# Antibody Fv variants against a SnoaL-like domain-containing protein

The binder covers a mixed surface on a SnoaL-like domain-containing protein from Sphingomonadales: a helix bearing two histidines, strands with hydrophobic side chains and a pair of glutamates, and proline-containing loops.

Target sequence: MSAEAALRRTAERYALGADRRDKTLWREVLADDVEITGPGFAIVGREANLGSIDHLAHAFKATRHVVHDQDVTVEGDTARGETRSTAEHRMTGPDGRDLLLVWAIRYQDCWRREGESWKFTRRALIVDWEELRPVGDVGGGAA

Starting Fv: VH: QVQLVQSGAEVKKPGASVKVSCKASGYSLASAEMHWVRQAPGQGLEWMGYILIALDLTKYNEKFKGKATMTSDTSASTAYMELSSLRSDDTAVYYCARAMDLFKYLDYWGQGTTVTVSS VL: DIVMTQSPSTLSASVGDRVTITCKASQSIKMYLAWYQQKPGKAPKLLISDGSTLQSGVPSRFSGSGSGTEFTLTISSLQPDDFATYFCQQKDSYPYTFGQGTKLEIK

This is the structural model for those sequences.
């Protein structure tokens, strides 16, 4: 697997870990010293960042992070670049209505190779725009 | 960077109404929530509810349904809380506070608006 | 409604003391608890989120611990600026109730 392919796989596993509420996936993709920043937050350390999975589960009924394109530079055992993503957040509004919050995201990413895998050392989440709209269920009516 | 500036103190008679404003500046998300919290003299904090500003949707603490009405004017970046049929036990400081959806903690607070209800 | 009970209601202490304030929830709130500091005539200030996460700009002498139904706020070496009233708030479910407060006074 090329380094570039491994960097993308790390981003995809991050997305799956968030959406599946899977802290084991996040432990595999985050370096112990990782810093993740975004609107109104900065969280340092792998263990502290696992708490964000609990926050997502508390705040949202479901999430879907989609990894789009990456533009990366690999220099030995480190890498840096940009990952573009869409994050969808399903939530219940104050009146009980299902809502969808959509973020158009650019991650400013840094990775370090640790053994056979590449792990994030930094993710700076930039929200370029957002959308909040009503959303309907699919398939839930049969239950 | 985020600032919440509330309207000035009000003195009202029982039976009147009052409308407190909270003007936000700086950072704003479509998912922004404006919460309202009251504090009676010498008492603790009570959560009154919030408004989801982008969609003008509200959630009230049941205790304050019928007493408080929360609205917003997104073009003015201002949230409002109106108290109706004032009684002496509505005397309190009323705070607006902002929570971001991801973390939902009240990390930005207005300076408070004192409402005094006396005959 | 989830009842948040703080103890003690009033605490007298001296500069340099280690103090601990407890907040108990009437049911599990997992980790979803905040601590606020309020000085007279001022709005509350968020100190701790998620039971233990220290907010930016808050001195490291403040720490929080606990989960489920019992949480603590600790000030390791009390400073003059720390004399205030402290509130916990649960953020697990509506309504987002506060504890009754703990007034920390100089002795």
């Amino acid at each position: 697997m090329s380094a570039e392919a491994a960097l993308r796989r790390t981003a995809e596993r991050y997305a799956l870990g968030a959406d599946r509420r899977d802290k084991t996936l996040w432990r595999e993709v985050l370096a112990d010293d990782v810093e993740i920043t975004g609107p109104g937050f900065a969280i340092v350390g792998r263990e502290a960042n696992l708490g964000s999975i609990d926050h997502l589960a508390h705040a949202f009924k479901a999430t879907r992070h989609v990894v789009h394109d990456q533009d990366v530079t690999v220099e030995g055992d480190t890498a840096r670049g940009e990952t573009r993503s869409t994050a969808e957040h399903r939530m219940t509004g104050p009146d009980g209505r299902d809502l969808l919050l959509v973020w158009a995201i650019r991650y400013q990413d840094c990775w370090r190779r640790e053994g056979e895998s590449w792990k994030f050392t930094r993710r700076a989440l930039i929200v370029d725009w957002e959308e909040l709209r009503p959303v309907g269920d699919v398939g839930g009516g049969a239950a | 960077q985020v600032q919440l500036v509330q309207s000035g103190a009000e003195v009202k008679k029982p039976g009147a109404s009052v409308k407190v404003s909270c003007k936000a500046s700086g950072y704003s998300l479509a998912s922004a929530e404006m919460h309202w919290v009251r504090q009676a003299p010498g008492q603790g904090l009570e959560w009154m509810g919030y408004i989801l500003i982008a969609l003008d949707l509200t959630k009230y603490n049941e205790k304050f349904k019928g007493k408080a009405t929360m609205t917003s004017d997104t073009s003015a970046s201002t949230a409002y809380m109106e108290l109706s049929s004032l009684r002496s036990d509505d005397t309190a400081v009323y705070y607006c506070a902002r929570a971001m959806d991801l973390f939902k903690y009240l990390d930005y607070w207005g300076q408070g608006t004192t409402v005094t209800v006396s005959s | 409604d989830i009842v948040m009970t703080q103890s003690p209601s009033t605490l007298s202490a001296s500069v340099g003391d280690r103090v601990t304030i407890t907040c108990k929830a009437s049911q599990s709130i997992k980790m979803y608890l905040a601590w606020y500091q309020q000085k007279p005539g001022k709005a509350p200030k968020l100190l701790i989120s998620d039971g233990s996460t220290l907010q930016s700009g808050v001195p490291s002498r403040f720490s929080g611990s606990g989960s489920g139904t019992e949480f603590t706020l600790t000030i390791s070496s009390l400073q003059p600026d720390d004399f205030a009233t402290y509130f916990c708030q649960q953020k697990d479910s509506y309504p987002y109730t506060f504890g009754q407060g703990t007034k920390l006074e100089i002795k």

All structures and effects here come from a predictive model, not from measurement, and real binding may differ. Binder residues are marked HC (heavy chain) or LC (light chain), and unmarked residues belong to the target. Numbering is sequential along each chain. Each trial is compared with the parent sequence, the best design up to that point.

## Trial 1: LC p.Tyr32Trp

LC Tyr32, in CDR-L1, rests against His58 on the target helix. With tryptophan here, the Fv is far less likely to bind, by the model. No reliable bound structure emerges, so contacts cannot explain why the larger ring fails in this background.

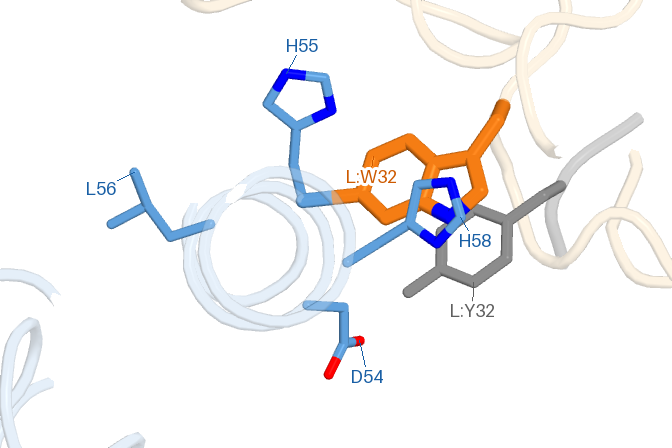
LC p.Tyr32Trp, with the old side chain in gray, the new one in orange, and target Asp54, His55, Leu56 and His58 in blue. Only one of the repeated predictions is pictured each time, with dashes for its possible hydrogen bonds; the description keeps to bonds found in a majority of the models.

## Trial 2: HC p.Ser31Val

HC Ser31, in CDR-H1, touches the strand residue Leu101. Valine leaves predicted binding about the same and is not kept. It lies against Glu130 instead, suggesting that another compact side chain can trade one contact for another.

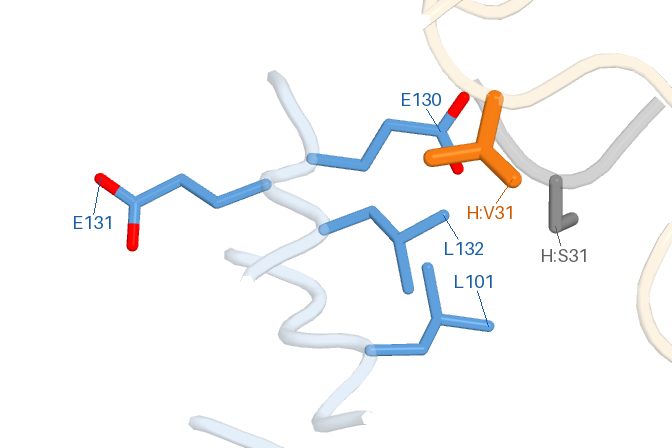
HC p.Ser31Val with target Leu101, Glu130, Glu131 and Leu132.

## Trial 3: HC p.Leu52Glu

In CDR-H2, HC Leu52 sits against Pro94 and Leu132. Glutamate is strongly disfavored by the calculation, and the Fv can no longer be placed with confidence. The likely cost is burying a charge against nonpolar side chains that cannot compensate for its lost water.

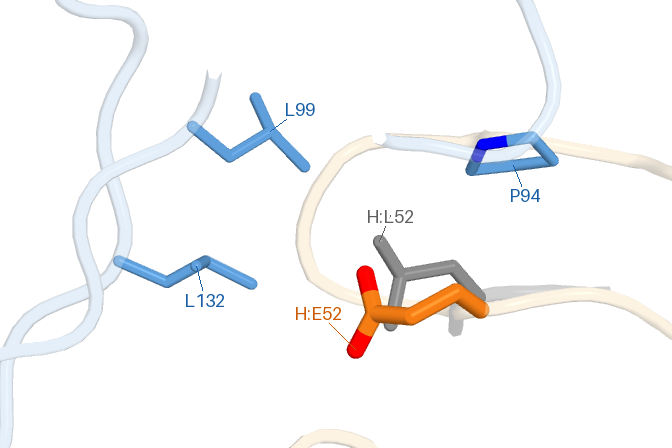
HC p.Leu52Glu laid onto the parent's pose, with target Pro94, Leu99 and Leu132.

## Trial 4: HC p.Leu29Ile/p.Leu57Phe

HC Leu29 contacts Glu130, while HC Leu57 covers the loop residues Pro94 and Asp95. Together, the mutations are predicted to impair binding severely, leaving no dependable pose. Both preserve hydrophobicity, so shape may be the problem, but neither can be blamed individually.

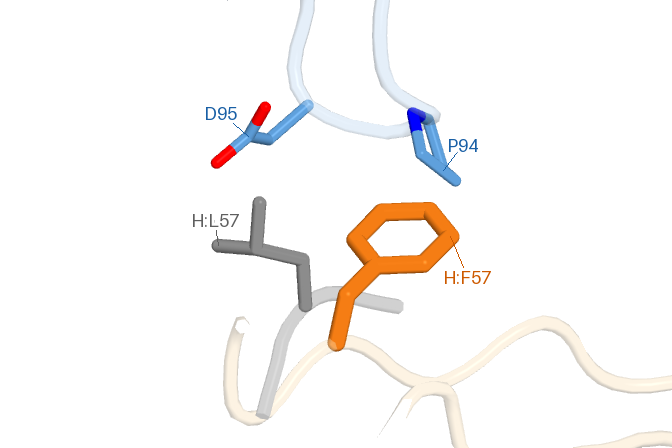
HC p.Leu57Phe with target Pro94 and Asp95.

## Trial 5: HC p.Asp101Ile

HC Asp101, in CDR-H3, only grazes Ala59, Phe60, Met91 and Leu101. Isoleucine is predicted to improve binding and enters the parent sequence.

The new side chain nestles against Phe60, Met91, Leu101 and Leu132, a hydrophobic patch that probably suits it much better than a carboxylate. CDR-H1 also adjusts: HC Ser28 and HC Ser31 gain hydrogen bonds to Glu130, while HC Ala30 loses its backbone bond to that residue.

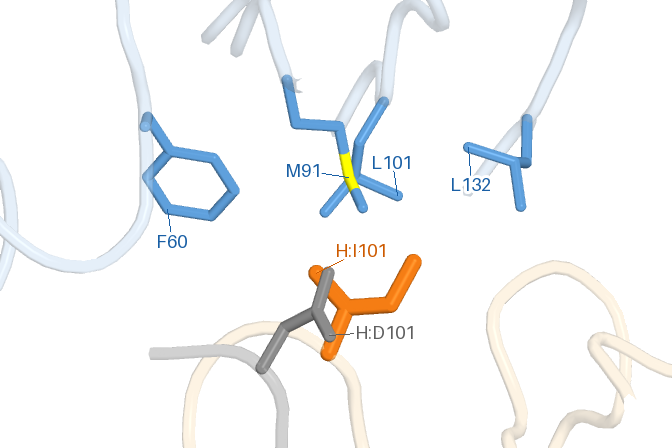
HC p.Asp101Ile with target Phe60, Met91, Leu101 and Leu132.

## Trial 6: HC p.Ala30Ile

The small HC Ala30 touches Glu130. The calculation favors isoleucine, which is carried forward. It reaches Glu131 as well as Glu130, plausibly covering more of the strand than a methyl group can. Elsewhere, HC Ser31 regains Leu101 and HC Tyr105 meets His55.

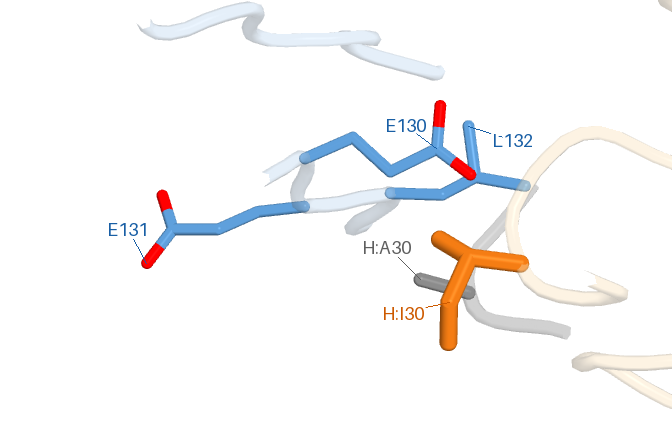
HC p.Ala30Ile beside target Glu130, Glu131 and Leu132.

## Trial 7: HC p.Lys104Gln

HC Lys104, in CDR-H3, lies against His58 and Ala59. By the model, the glutamine variant is more likely to bind, and it becomes the parent sequence. HC Gln104 contacts His55 and Ala59. A neutral amide may sit more comfortably beside the histidines in this background, though the contacts show no clear cause.

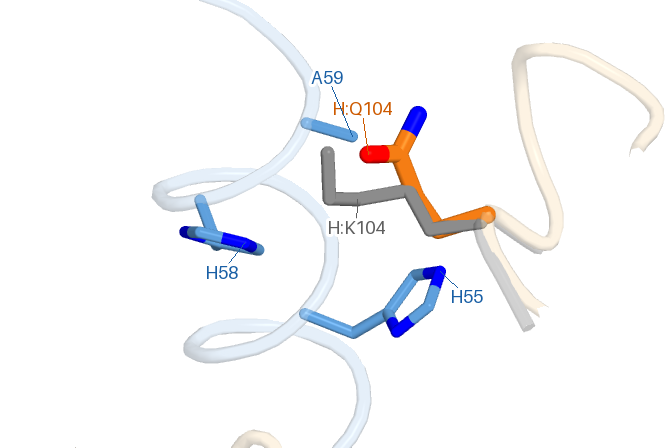
HC p.Lys104Gln with target His55, His58 and Ala59.

## Trial 8: HC p.Ser31Gln

HC Ser31 now touches Leu101 and hydrogen-bonds to Glu130 through both backbone and side chain. Glutamine is predicted to impair binding greatly.

It forms hydrogen bonds to Trp103 and Glu130, but HC Ile101 loses Leu101 and Leu132, and HC Gln104 loses His55. The longer side chain may gain its own contacts at the expense of CDR-H3 packing.

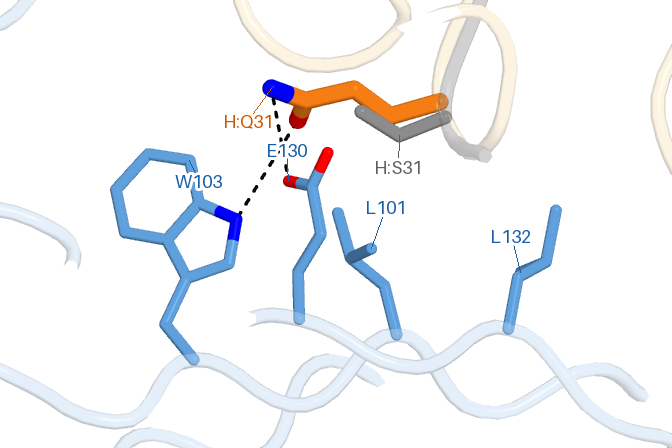
HC p.Ser31Gln with target Leu101, Trp103, Glu130 and Leu132.

## Trial 9: LC p.Tyr32Trp/p.Lys91Tyr

LC Tyr32 leans on His58 and hydrogen-bonds to the Asp54 backbone, while LC Lys91, in CDR-L3, makes a backbone hydrogen bond to His58. The pair of mutations is favored by the calculation, and both are kept.

LC Trp32 spans Asp54, His55 and His58, and LC Tyr91 preserves the backbone bond. HC Leu102 and HC Phe103 gain contact with His55, and HC Met100 with Pro39. Since tryptophan alone fares badly in trial 1, it seems to depend on its surroundings. LC Tyr91 may support it, but the heavy chain has also changed since then.

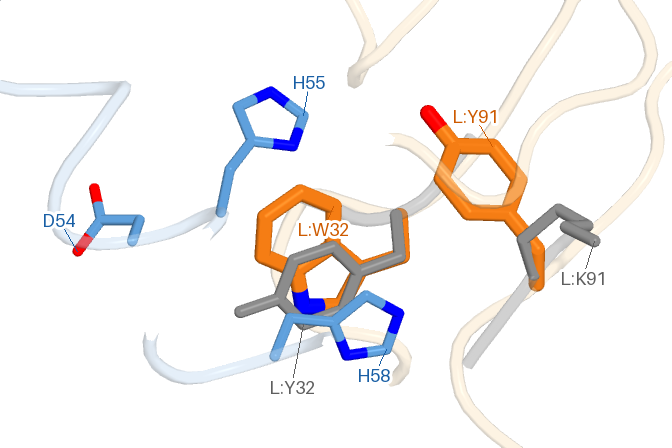
LC p.Tyr32Trp/p.Lys91Tyr with target Asp54, His55 and His58.

## Trial 10: HC p.Ile30Leu

HC Ile30 now lies along Glu130, Glu131 and Leu132. The model sees little difference with leucine, so isoleucine stays. Leucine touches the same residues, which suggests that the position of the branch matters little here.

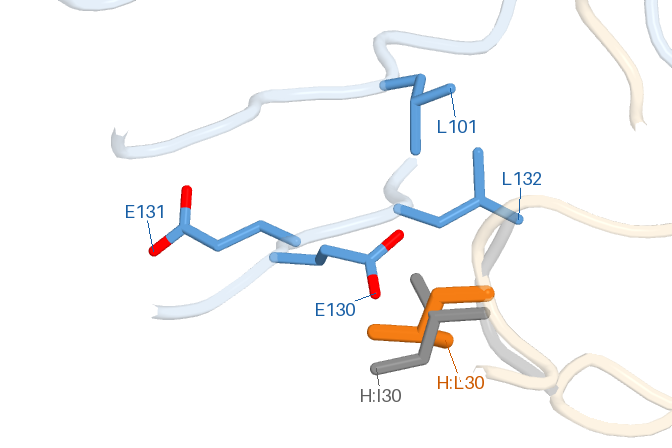
HC p.Ile30Leu with target Leu101, Glu130, Glu131 and Leu132.

## Trial 11: HC p.Ser31Lys/p.Phe103Val

HC Ser31 contacts Leu101 and hydrogen-bonds to Glu130, and HC Phe103, in CDR-H3, packs against Phe41 and His55. The double mutant is much less likely to bind, by the model.

HC Lys31 forms a salt bridge with Glu130 and reaches Trp103, but HC Val103 loses Phe41 and scarcely reaches His55. Lost aromatic packing, a long side chain at HC 31, or both could be responsible.

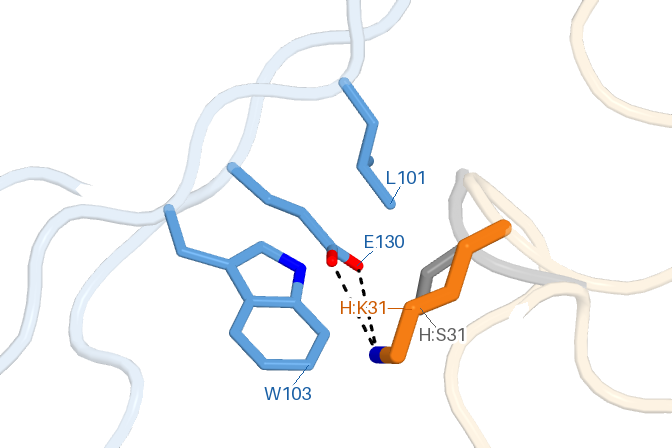
HC p.Ser31Lys with target Leu101, Trp103 and Glu130.

## Trial 12: HC p.Ile30Trp

Tryptophan replaces HC Ile30, which covers the strand from Glu130 to Leu132. Predicted binding is essentially unchanged, and the parent sequence stands. The ring keeps Glu130 and Leu132 but not Glu131, so the site appears to accept extra bulk without rewarding it.

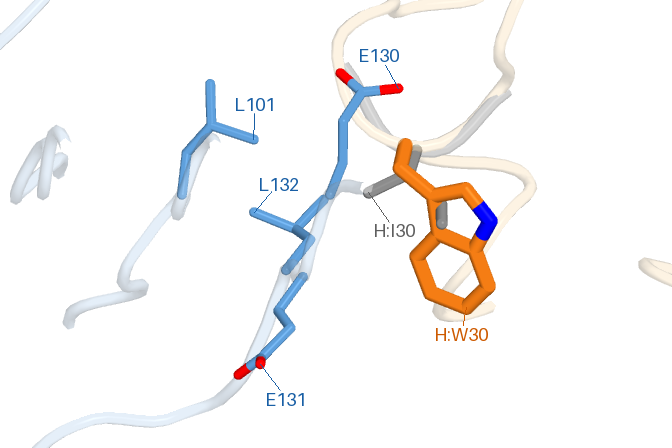
HC p.Ile30Trp beside target Leu101, Glu130, Glu131 and Leu132.

## Trial 13: HC p.Ile53Leu/p.Gln104Lys

HC Ile53, in CDR-H2, has no consistent target contact, and HC Gln104 now touches His58. The calculation neither favors nor disfavors this pair, and it is not kept.

HC Leu53 also stays off the target, while the restored lysine contacts His58 and Ala59. Glutamine's earlier advantage may depend on the background, or the leucine may offset its loss.

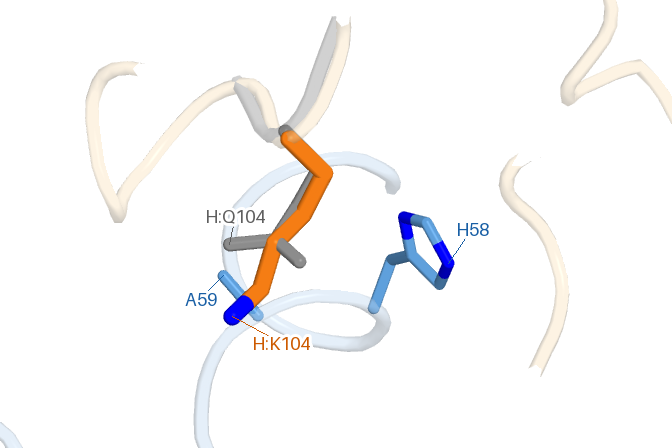
HC p.Gln104Lys with target His58 and Ala59.

## Trial 14: HC p.Leu102Phe

HC Leu102, in CDR-H3, fits against His55, Leu56 and Phe60. The phenylalanine variant is about as likely to bind, by the model, and leucine is retained. The ring keeps His55 and Leu56 and exchanges Phe60 for Ser52, apparently an even trade.

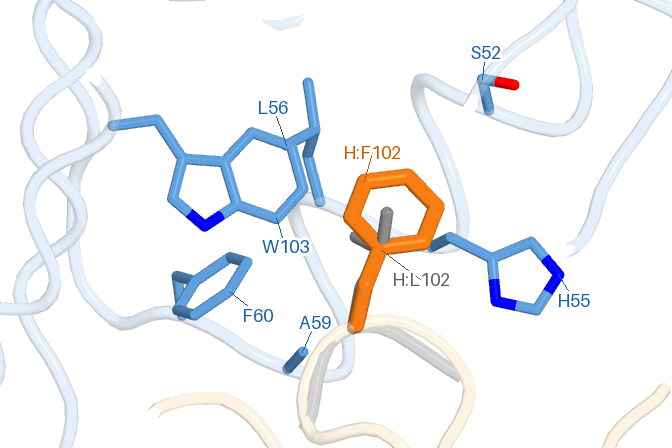
HC p.Leu102Phe with target Ser52, His55, Leu56, Ala59, Phe60 and Trp103.

## Trial 15: LC p.Trp32Thr

LC Trp32 stretches across Asp54, His55 and His58. Threonine is predicted to impair binding. It reaches only His58, and HC Leu102 and HC Phe103 lose His55, although HC Ile101 regains Leu101 and Leu132. A broad ring probably helps seat both chains on the helix.

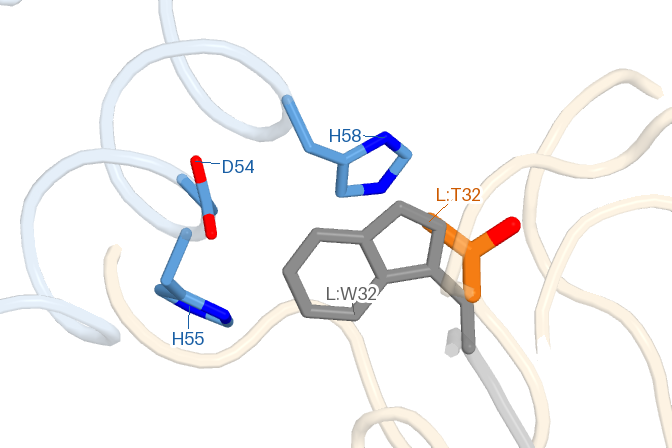
LC p.Trp32Thr with target Asp54, His55 and His58.

## Trial 16: HC p.Ser28Tyr / LC p.Tyr91Gln

HC Ser28 hydrogen-bonds to Glu130, and LC Tyr91 makes a backbone bond to His58. The calculation strongly disfavors the combination.

HC Tyr28 has no lasting hold on the target, and neighboring CDR-H1 residues rearrange their contacts around Glu130. LC Gln91 keeps the backbone bond. The cost may come from losing the serine's hydrogen bond or the light-chain ring; this trial cannot separate them.

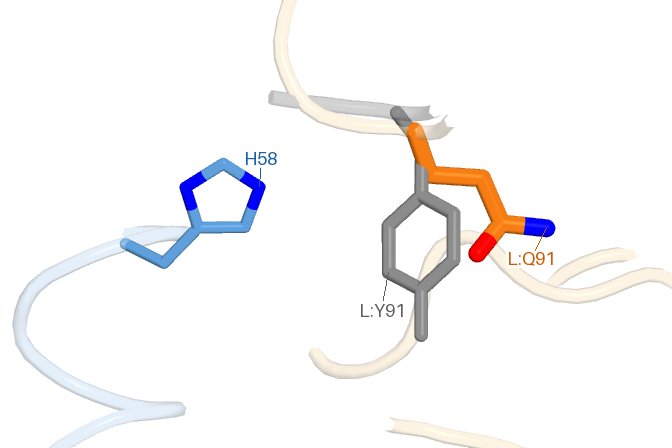
LC p.Tyr91Gln with target His58.

## HC p.Ala30Ile/p.Asp101Ile/p.Lys104Gln with LC p.Tyr32Trp/p.Lys91Tyr

The best design overall is the variant from trial 9, which carries these five mutations. By the model, it is far more likely to bind than the starting Fv, and its interface is predicted with confidence.

Final Fv: VH: QVQLVQSGAEVKKPGASVKVSCKASGYSLISAEMHWVRQAPGQGLEWMGYILIALDLTKYNEKFKGKATMTSDTSASTAYMELSSLRSDDTAVYYCARAMILFQYLDYWGQGTTVTVSS VL: DIVMTQSPSTLSASVGDRVTITCKASQSIKMWLAWYQQKPGKAPKLLISDGSTLQSGVPSRFSGSGSGTEFTLTISSLQPDDFATYFCQQYDSYPYTFGQGTKLEIK

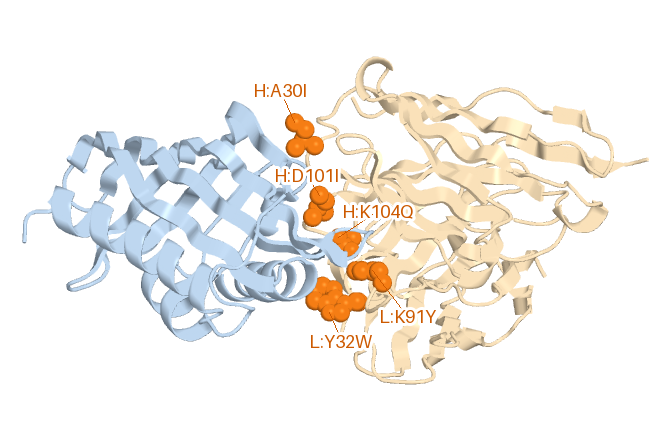
The final complex, with the target in pale blue, the binder in pale orange, and side chains that differ from the start as orange spheres.

## What the predictions favor against this target

In CDR-H3, the predictions favor hydrophobic side chains: isoleucine over aspartate at HC 101, against Phe60 and Met91, and leucine or phenylalanine at HC 102. HC Phe103 covers Phe41 and His55, though its contribution is not tested alone. Glutamine at HC 104 is a less certain preference.

On the helix, they favor LC Trp32 together with LC Tyr91 in the final background, with LC Asp50 hydrogen-bonding to His55. Near Glu130, they favor a nonpolar residue larger than alanine at HC 30 and a compact one at HC 31, with serines at HC 28 and HC 31 supplying hydrogen bonds. The CDR-H2 leucines cover Pro94, Leu99 and Leu132.

The calculations argue against acidic residues facing the hydrophobic patches, threonine at LC 32, and long side chains at HC 31, even when these add a hydrogen bond or salt bridge.